# Mutating a minibinder against a DUF3168 domain-containing protein

The target is a DUF3168 domain-containing protein from Actinomycetes.

Target sequence: MLLGSKRHPAVSVIVTYLAPKISVPIMNHAPANRPDSFVRVTRVGGVKKNIVTDGPMLTFECWHPVSAEALSMQILDLLENAPGEAVDYLGDDGKPHKAWLAFYEEVGAPTQHPDPEVPQTDRWVLTARLGISTNL

Starting binder sequence: SEREELMREVKKLFDRVMQTYHKLKKVFRKLGKKNKKARKLAEKLFEKALEMLYEIQDIQDLKELRKKIKEFRDFLKEAAREFKEVLKSN

A model of the two together, with the target as the first chain:
């Protein structure tokens, strides 16, 4: 009989990990005032791997006025180097929480995916499964 | 229950592995491109440690679970020895 374990909010953890490492805004929604360049993170699935590790699947939309390829490759590099990193994020309770990034699995490499509703801005998309520690 | 105690031990071992590898990554950043052999060994041992921990958690039989946790602790001791030897050669 397994102990229950609690998952961290995956998007909050990953945004906290990435935000200080990139020069563009990173967020979980499309902003009303769109910056010229930004990254949008969306959880698109994933299941808890085991009692110590959650396995969220996240999509990263990288936007740039000319070409988003370099930004998407920057995100990829940061994710590939994520295993072994600690993330101190602010919870909804206003308190700091710590999560470990345990693994990275490539699900979809960076691919150009223009949005026909925003033809003047380039979009590249990548998808990854990330291991995030749990709490007992 | 005994199973709950053993799973708490698995969590402690997971945190120890994460903390150890985290510290090693900081050391490797300070050394730059030196100790490439040691860095690759650390990555390999970290991945193996996680694989073993993940397999342990699915074990239903308590006797086998206790045995695999002991084997994992022994693995960590041998990994530390192996890593230390590679550091001496650099």
């Amino acid at each position: 009989m397994l102990l229950g374990s609690k998952r961290h909010p995956a998007v909050s953890v990953i945004v906290t990990y990435l935000a200080p490492k990139i020069s563009v805004p990173i967020m979980n929604h499309a902003p009303a005032n769109r910056p010229d360049s930004f990254v949008r993170v969306t959880r698109v699935g994933g299941v808890k791997k085991n009692i110590v590790t959650d396995g969220p699947m996240l999509t990263f939309e990288c936007w740039h006025p000319v070409s988003a390829e370099a930004l998407s490759m920057q995100i990829l590099d940061l994710l590939e180097n994520a295993p072994g990193e600690a993330v101190d994020y602010l919870g909804d309770d206003g308190k700091p929480h710590k999560a470990w990034l345990a693994f990275y699995e490539e699900v979809g490499a960076p691919t150009q995916h223009p949005d026909p509703e925003v033809p003047q801005t380039d979009r590249w998309v990548l998808t990854a499964r990330l291991g995030i520690s749990t709490n007992l | 229950s005994e199973r709950e105690e053993l799973m708490r031990e698995v969590k402690k071992l997971f945190d120890r592995v994460m903390q150890t590898y985290h510290k090693l990554k900081k050391v490797f950043r300070k050394l730059g491109k030196k100790n490439k052999k040691a860095r690759k060994l650390a990555e390999k041992l970290f991945e193996k440690a996680l694989e073993m921990l993940y397999e342990i958690q699915d074990i239903q039989d308590l006797k086998e679970l206790r045995k695999k946790i002991k084997e994992f602790r022994d693995f960590l001791k041998e990994a530390a020895r192996e890593f230390k030897e590679v550091l001496k050669s650099n």

All structures and effects on binding described here are computed, and none has been tested by experiment.

## Step 1. Positions 18, 21 and 25

The combination of isoleucine in place of Met18, glutamate in place of Tyr21 and arginine in place of Lys25 is worth a look, because it is predicted to impair binding severely. These residues lie on the binder's first helix. In the parent sequence, Met18 rests on target Gly84, Trp100 and Ala102, and Tyr21 covers Pro83 and Gly84. Lys25 hydrogen-bonds to the backbone of Asn81 and Pro83 and forms a salt bridge with Glu85. The variant cannot be placed reliably on the target, so no single mutation can be blamed.

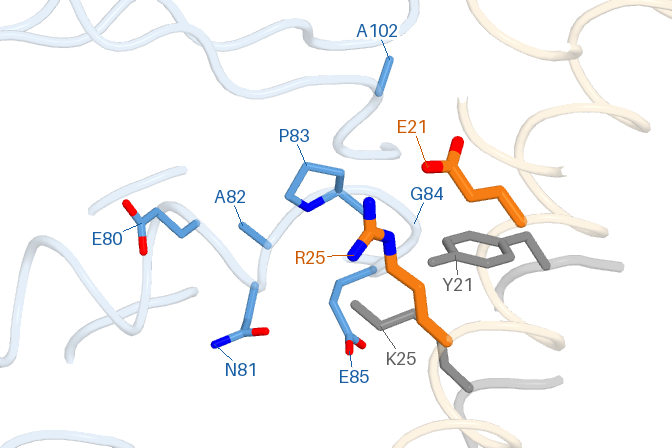
Arginine in place of Lys25 and glutamate in place of Tyr21 near target Pro83, Gly84 and Glu85, with old side chains gray, new ones orange and target residues blue. In every panel, a dashed line is a polar contact in that particular model; the text follows the consensus of the predictions, so the two can differ.

## Step 2. Position 18

With isoleucine in place of Met18 alone, predicted affinity is greatly reduced. Isoleucine still meets target Trp100 and Ala102 but no longer reaches Gly84. Both side chains are hydrophobic, so shape is the likely problem: methionine is long and flexible, whereas isoleucine branches next to the backbone. This mutation could by itself account for the loss in step 1.

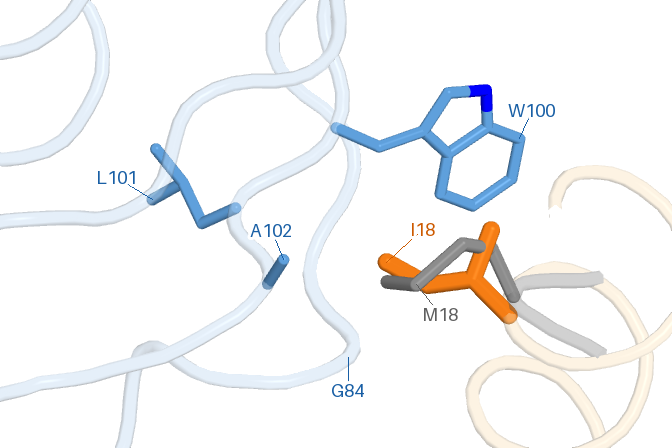
Isoleucine in place of Met18, with target Gly84, Trp100 and Ala102.

## Step 3. Position 3

The variant with glutamate in place of Arg3 is predicted to bind more strongly. Arginine lies against target Leu2, whereas glutamate makes no lasting contact. Elsewhere, binder Val10 gains packing on target Ile51, and binder Lys11 on Thr134 and Asn135. Binder Phe14 leaves Ala102 and Ser133, and Met18 leaves Gly84.

The benefit thus appears indirect. A negative charge generally stabilizes the start of a helix, and this helix may also sit a little differently. The variant becomes the parent sequence.

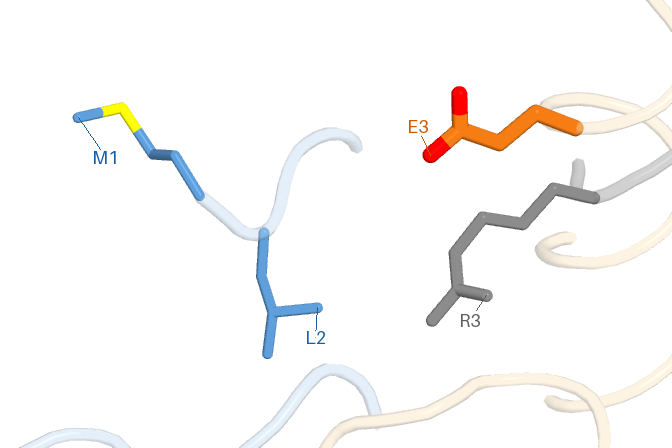
Glutamate in place of Arg3, with target Met1 and Leu2.

## Step 4. Positions 25, 50 and 60

With leucine in place of Lys25, tyrosine in place of Leu50 and aspartate in place of Gln60, modeled binding is on par with that of the parent sequence. Leu25 touches target Gly84 but lacks lysine's polar bonds. On the second helix, Tyr50 preserves packing on target Pro83 and Phe103 and adds a hydrogen bond to the Tyr104 backbone. Asp60, in a loop, loses glutamine's bond to the backbone of target Lys49. These changes may cancel or may each matter little, and they are not kept.

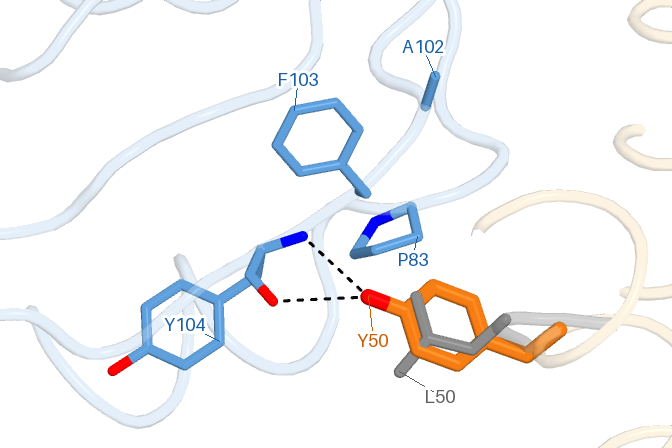
Tyrosine in place of Leu50, with target Pro83, Phe103 and Tyr104.

## Step 5. Positions 21, 57 and 59

With serine in place of Tyr21, lysine in place of Gln57 and serine in place of Ile59, the binder is expected to bind far less tightly. No dependable model of the complex emerges. In the parent sequence, Gln57 packs against target Lys49, Thr53 and Phe103 and hydrogen-bonds to Arg129, while the Ile59 backbone bonds to target Asn50. Lysine might be repelled by Lys49 and Arg129, and serine is too small to replace the Tyr21 ring, but neither explanation is tested separately.

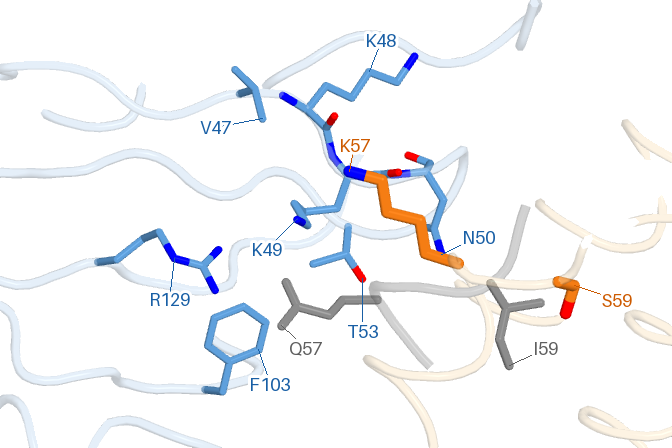
Lysine in place of Gln57 and serine in place of Ile59, overlaid on the parent's pose near target Lys49, Asn50 and Arg129.

## Step 6. Positions 7, 25 and 50

With isoleucine in place of both Met7 and Lys25, and methionine in place of Leu50, predicted binding parallels that of the parent sequence. Ile7 retains target Ile51 but loses Leu3, and Met50 makes the same contacts as leucine. Ile25 gives up lysine's polar bonds, although binder Arg29 now bonds to the backbone of target Asn81, perhaps compensating. The parent sequence stays.

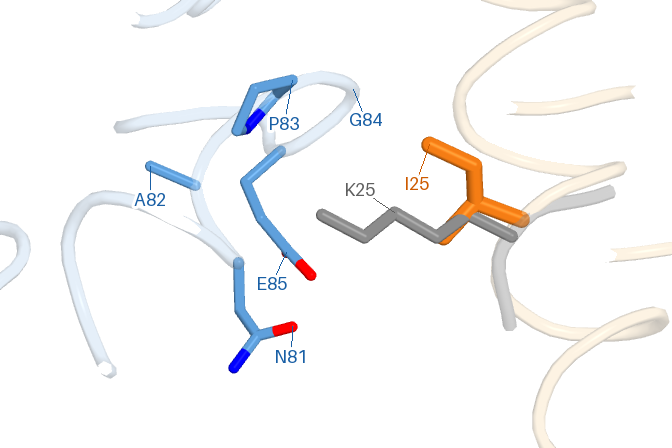
Isoleucine in place of Lys25, with target Asn81, Pro83, Gly84 and Glu85.

## Step 7. Position 50

Valine in place of Leu50 is worth a look, because it leaves predicted binding essentially where it was. The shorter side chain touches target Pro83 but not Phe103, suggesting that this contact with Phe103 contributes little. Leucine is retained.

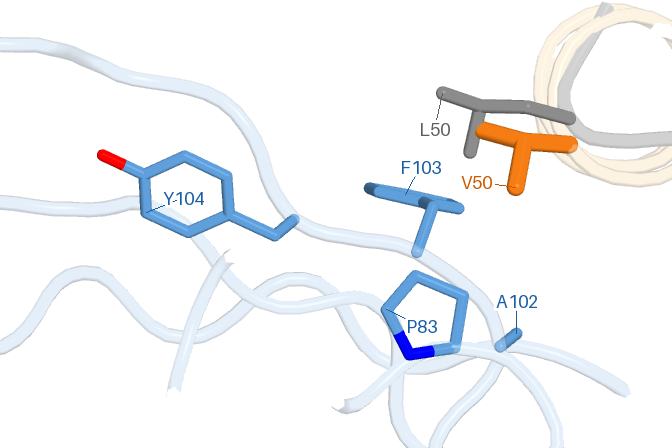
Valine in place of Leu50, with target Pro83 and Phe103.

## Step 8. Position 50

With isoleucine in place of Leu50, computed affinity is about unchanged. Like valine, isoleucine keeps target Pro83 and loses Phe103. The branching that seems costly at binder position 18 is tolerated here, but offers no reason to replace leucine.

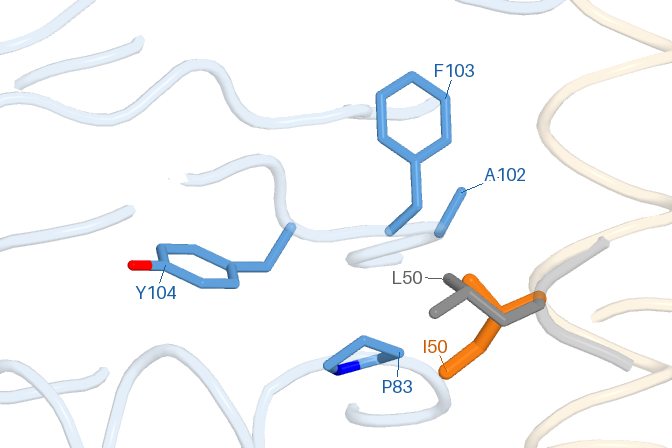
Isoleucine in place of Leu50, with target Pro83 and Phe103.

## Step 9. Position 15

The variant with serine in place of Asp15 is predicted to bind about as strongly as the parent sequence. Either residue only grazes target Trp100, so the charge seems dispensable. Binder Lys11 trades a hydrogen bond to the target's Thr134 backbone for one to Asn135 and shifts its packing to Ser5. The mutation is not kept.

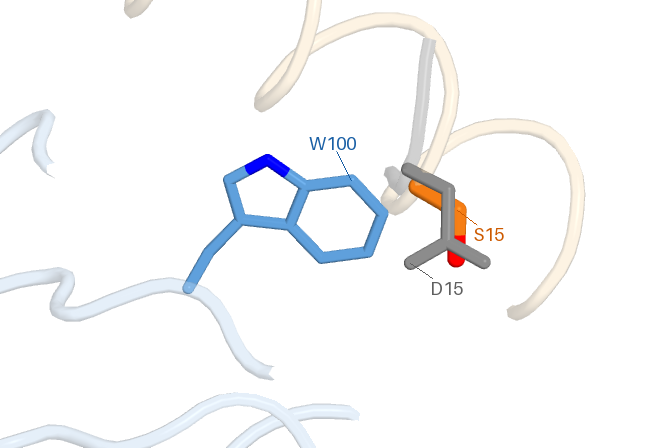
Serine in place of Asp15, with target Trp100.

## Step 10. Position 19

With methionine in place of Gln19, modeled binding is worse than that of the parent sequence. Both residues lie against target Trp100. Binder Phe14 regains Ala102 and Ser133, while Val10 and Lys11 lose the packing acquired in step 3. A polar amide may suit this position better, though the local contacts do not explain the loss. Glutamine stays.

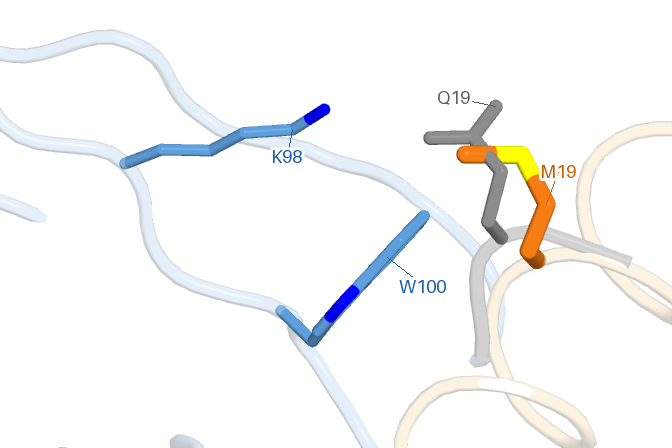
Methionine in place of Gln19, with target Lys98 and Trp100.

## Step 11. Position 58

With glutamate in place of Asp58, the binder is expected to bind about as tightly. Aspartate, on the second helix, forms a salt bridge with target Lys49, but the longer glutamate finds no stable partner. Binder Gln57 also loses its bond to Arg129. Neither interaction appears essential, and aspartate remains.

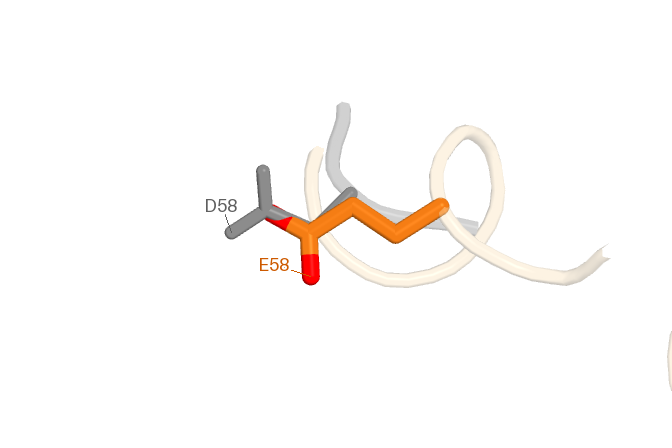
Glutamate in place of Asp58, with the parent overlaid on the new pose and no target residue near enough to draw.

## Step 12. Position 35

With histidine in place of Asn35, the variant's predicted binding underperforms that of the parent sequence. Neither residue in this binder loop has a persistent contact with the target. Distant packing shifts, with binder Leu50 moving from target Pro83 to Ala102, but the cause is unclear. Asparagine may better support the loop's conformation, and it is retained.

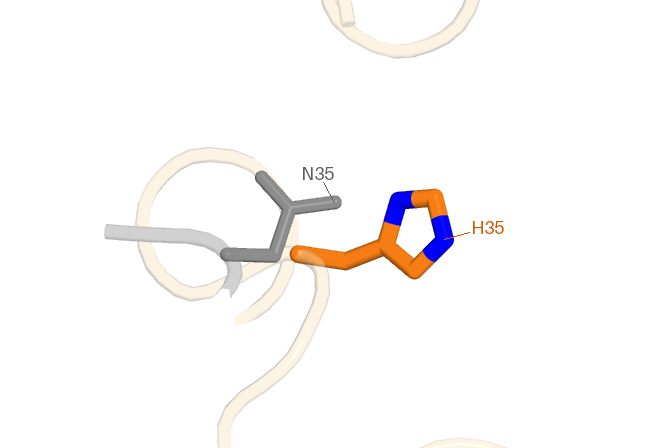
Histidine in place of Asn35, with the parent overlaid on the new pose and no target residue within range.

## Step 13. Position 14

Tyrosine in place of Phe14 is worth a look, because it scarcely moves predicted binding. Either ring packs against target Val52, and the added hydroxyl finds no hydrogen-bond partner on the target. The ring presumably does the work, and phenylalanine stays.

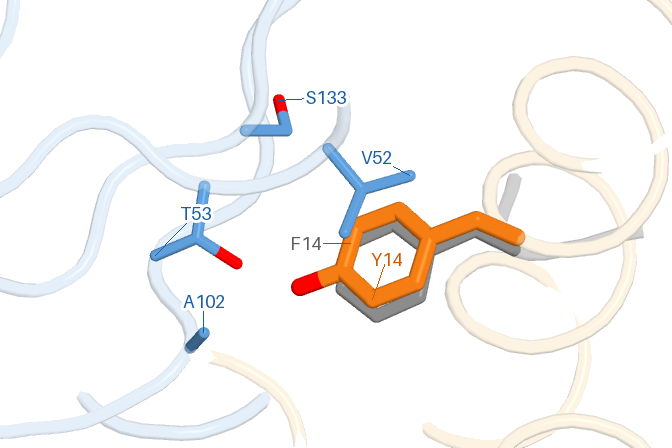
Tyrosine in place of Phe14, with target Val52, Ala102 and Ser133.

## Step 14. Position 25

With glutamine in place of Lys25, predicted affinity is essentially unchanged. Glutamine keeps the contact with target Gly84 and the bond to the Pro83 backbone, but loses Asn81 and the Glu85 salt bridge. Binder Arg29 again picks up Asn81. Together with steps 4 and 6, this suggests that position 25 needs no positive charge, although lysine is retained.

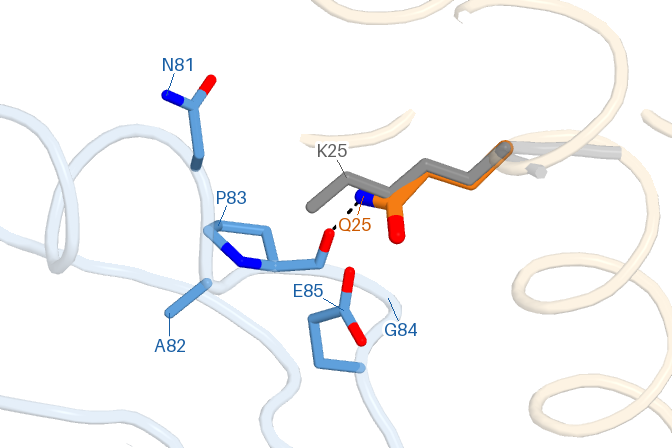
Glutamine in place of Lys25, with target Asn81, Pro83, Gly84 and Glu85.

## Step 15. Positions 8, 18 and 56

The variant with histidine in place of Arg8, valine in place of Met18 and lysine in place of Ile56 is predicted to bind much less strongly. His8 only brushes target Leu136, on which arginine rests. Val18 keeps Trp100 but loses Ala102, while Lys56 preserves a backbone hydrogen bond to target Asn50. Valine branches like isoleucine, so step 2 makes it a likely contributor, though it is not isolated here. All three mutations are discarded.

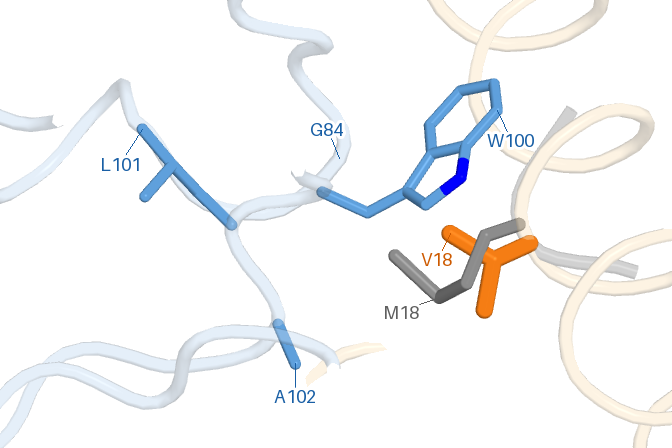
Valine in place of Met18, with target Trp100 and Ala102.

## Step 16. Positions 7, 15 and 58

With phenylalanine in place of Met7, isoleucine in place of Asp15 and leucine in place of Asp58, computed binding is on par with that of the parent sequence. Phe7 adds target Gly4 and Ser5 to methionine's partners, Leu3 and Ile51, and Ile15 packs on Trp100. Leu58 forfeits the salt bridge to target Lys49, and binder Gln57 loses its backbone bond to Asn50. The extra hydrophobic contact brings no net gain, so the parent sequence stands.

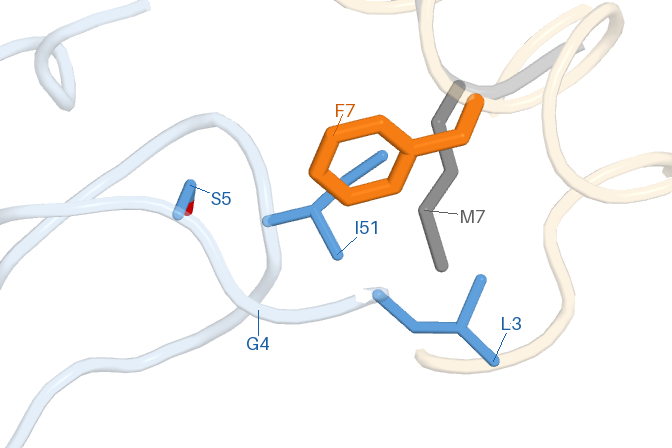
Phenylalanine in place of Met7, with target Leu3, Gly4, Ser5 and Ile51.

## Step 17. Positions 25, 53 and 65

With tyrosine in place of Lys25, glutamine in place of Leu53 and tyrosine in place of Leu65, the binder is expected to bind much less tightly. Tyr25 keeps only the bond to the target's Asn81 backbone. Gln53 exchanges packing on target Ala102 for a hydrogen bond to its backbone. On the third helix, Tyr65 retains target Val52 but trades Ile51 for Asn50. Since position 25 tolerates several other residues, the lost leucines, which may also support the binder's core, are the likelier but unproven cause. The variant is dropped.

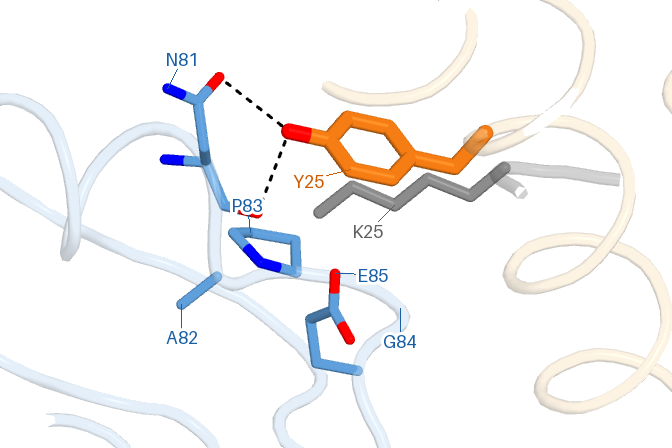
Tyrosine in place of Lys25, with target Asn81, Pro83, Gly84 and Glu85.

## Step 18. Positions 50, 54 and 57

With asparagine in place of Leu50, lysine in place of Tyr54 and phenylalanine in place of Gln57, predicted binding outperforms that of the parent sequence. The binder's new Asn50 leaves target Pro83, keeps Phe103 and hydrogen-bonds to the Tyr104 backbone, as Tyr54 does in the parent. Lys54 lies against target Phe103 and Glu105, where its charge may be welcome.

Phe57 keeps glutamine's packing on target Lys49, Thr53 and Phe103, along with the backbone bond to target Asn50. It also reaches Asp54 and Gly55, and packs against Arg129 instead of hydrogen-bonding to it. The ring plausibly fills this site better, but the gain belongs to the three mutations together, and all are kept.

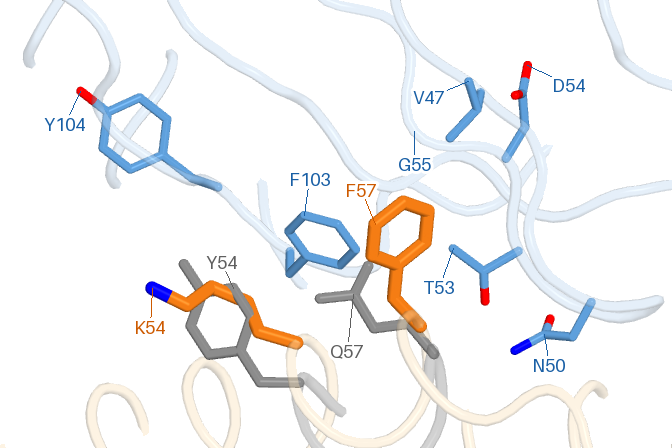
Phenylalanine in place of Gln57 and lysine in place of Tyr54, with target Thr53, Asp54, Gly55, Phe103 and Tyr104.

## The final design and what the target favors

The best design overall combines the mutations of steps 3 and 18. Its interface is modeled with confidence, and it is predicted to bind better than the starting binder.

Final sequence: SEEEELMREVKKLFDRVMQTYHKLKKVFRKLGKKNKKARKLAEKLFEKANEMLKEIFDIQDLKELRKKIKEFRDFLKEAAREFKEVLKSN

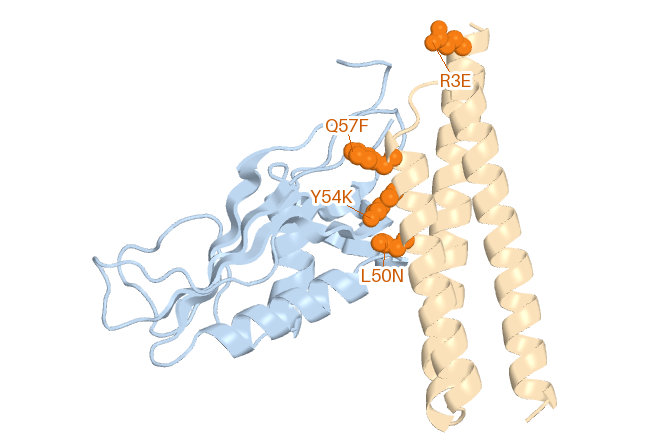
The final complex, with the target pale blue, the binder pale orange and side chains that differ from the start as orange spheres.

On the first helix, the predictions favor methionine at position 18 against target Trp100 and Ala102, glutamine over methionine at 19, and glutamate over arginine at 3. Either phenylalanine or tyrosine serves at 14 against target Val52. Tyr21 covers target Pro83 and Gly84 and is prudent to keep, although it is never changed alone.

On the second helix, they favor Asn50, Lys54 and Phe57 as a set around target Phe103, while the backbone at binder positions 56, 57 and 59 hydrogen-bonds to target Asn50. Binder positions 7, 15, 25, 50 and 58 accept several side chains, and the salt bridges from 25 and 58 appear optional.

The models argue against side chains that branch next to the backbone at 18 and against histidine at 35. More tentatively, because the evidence comes from combined mutations, they discourage lysine at 57 and the replacement of Ile59, Leu53 or Leu65 with more polar residues.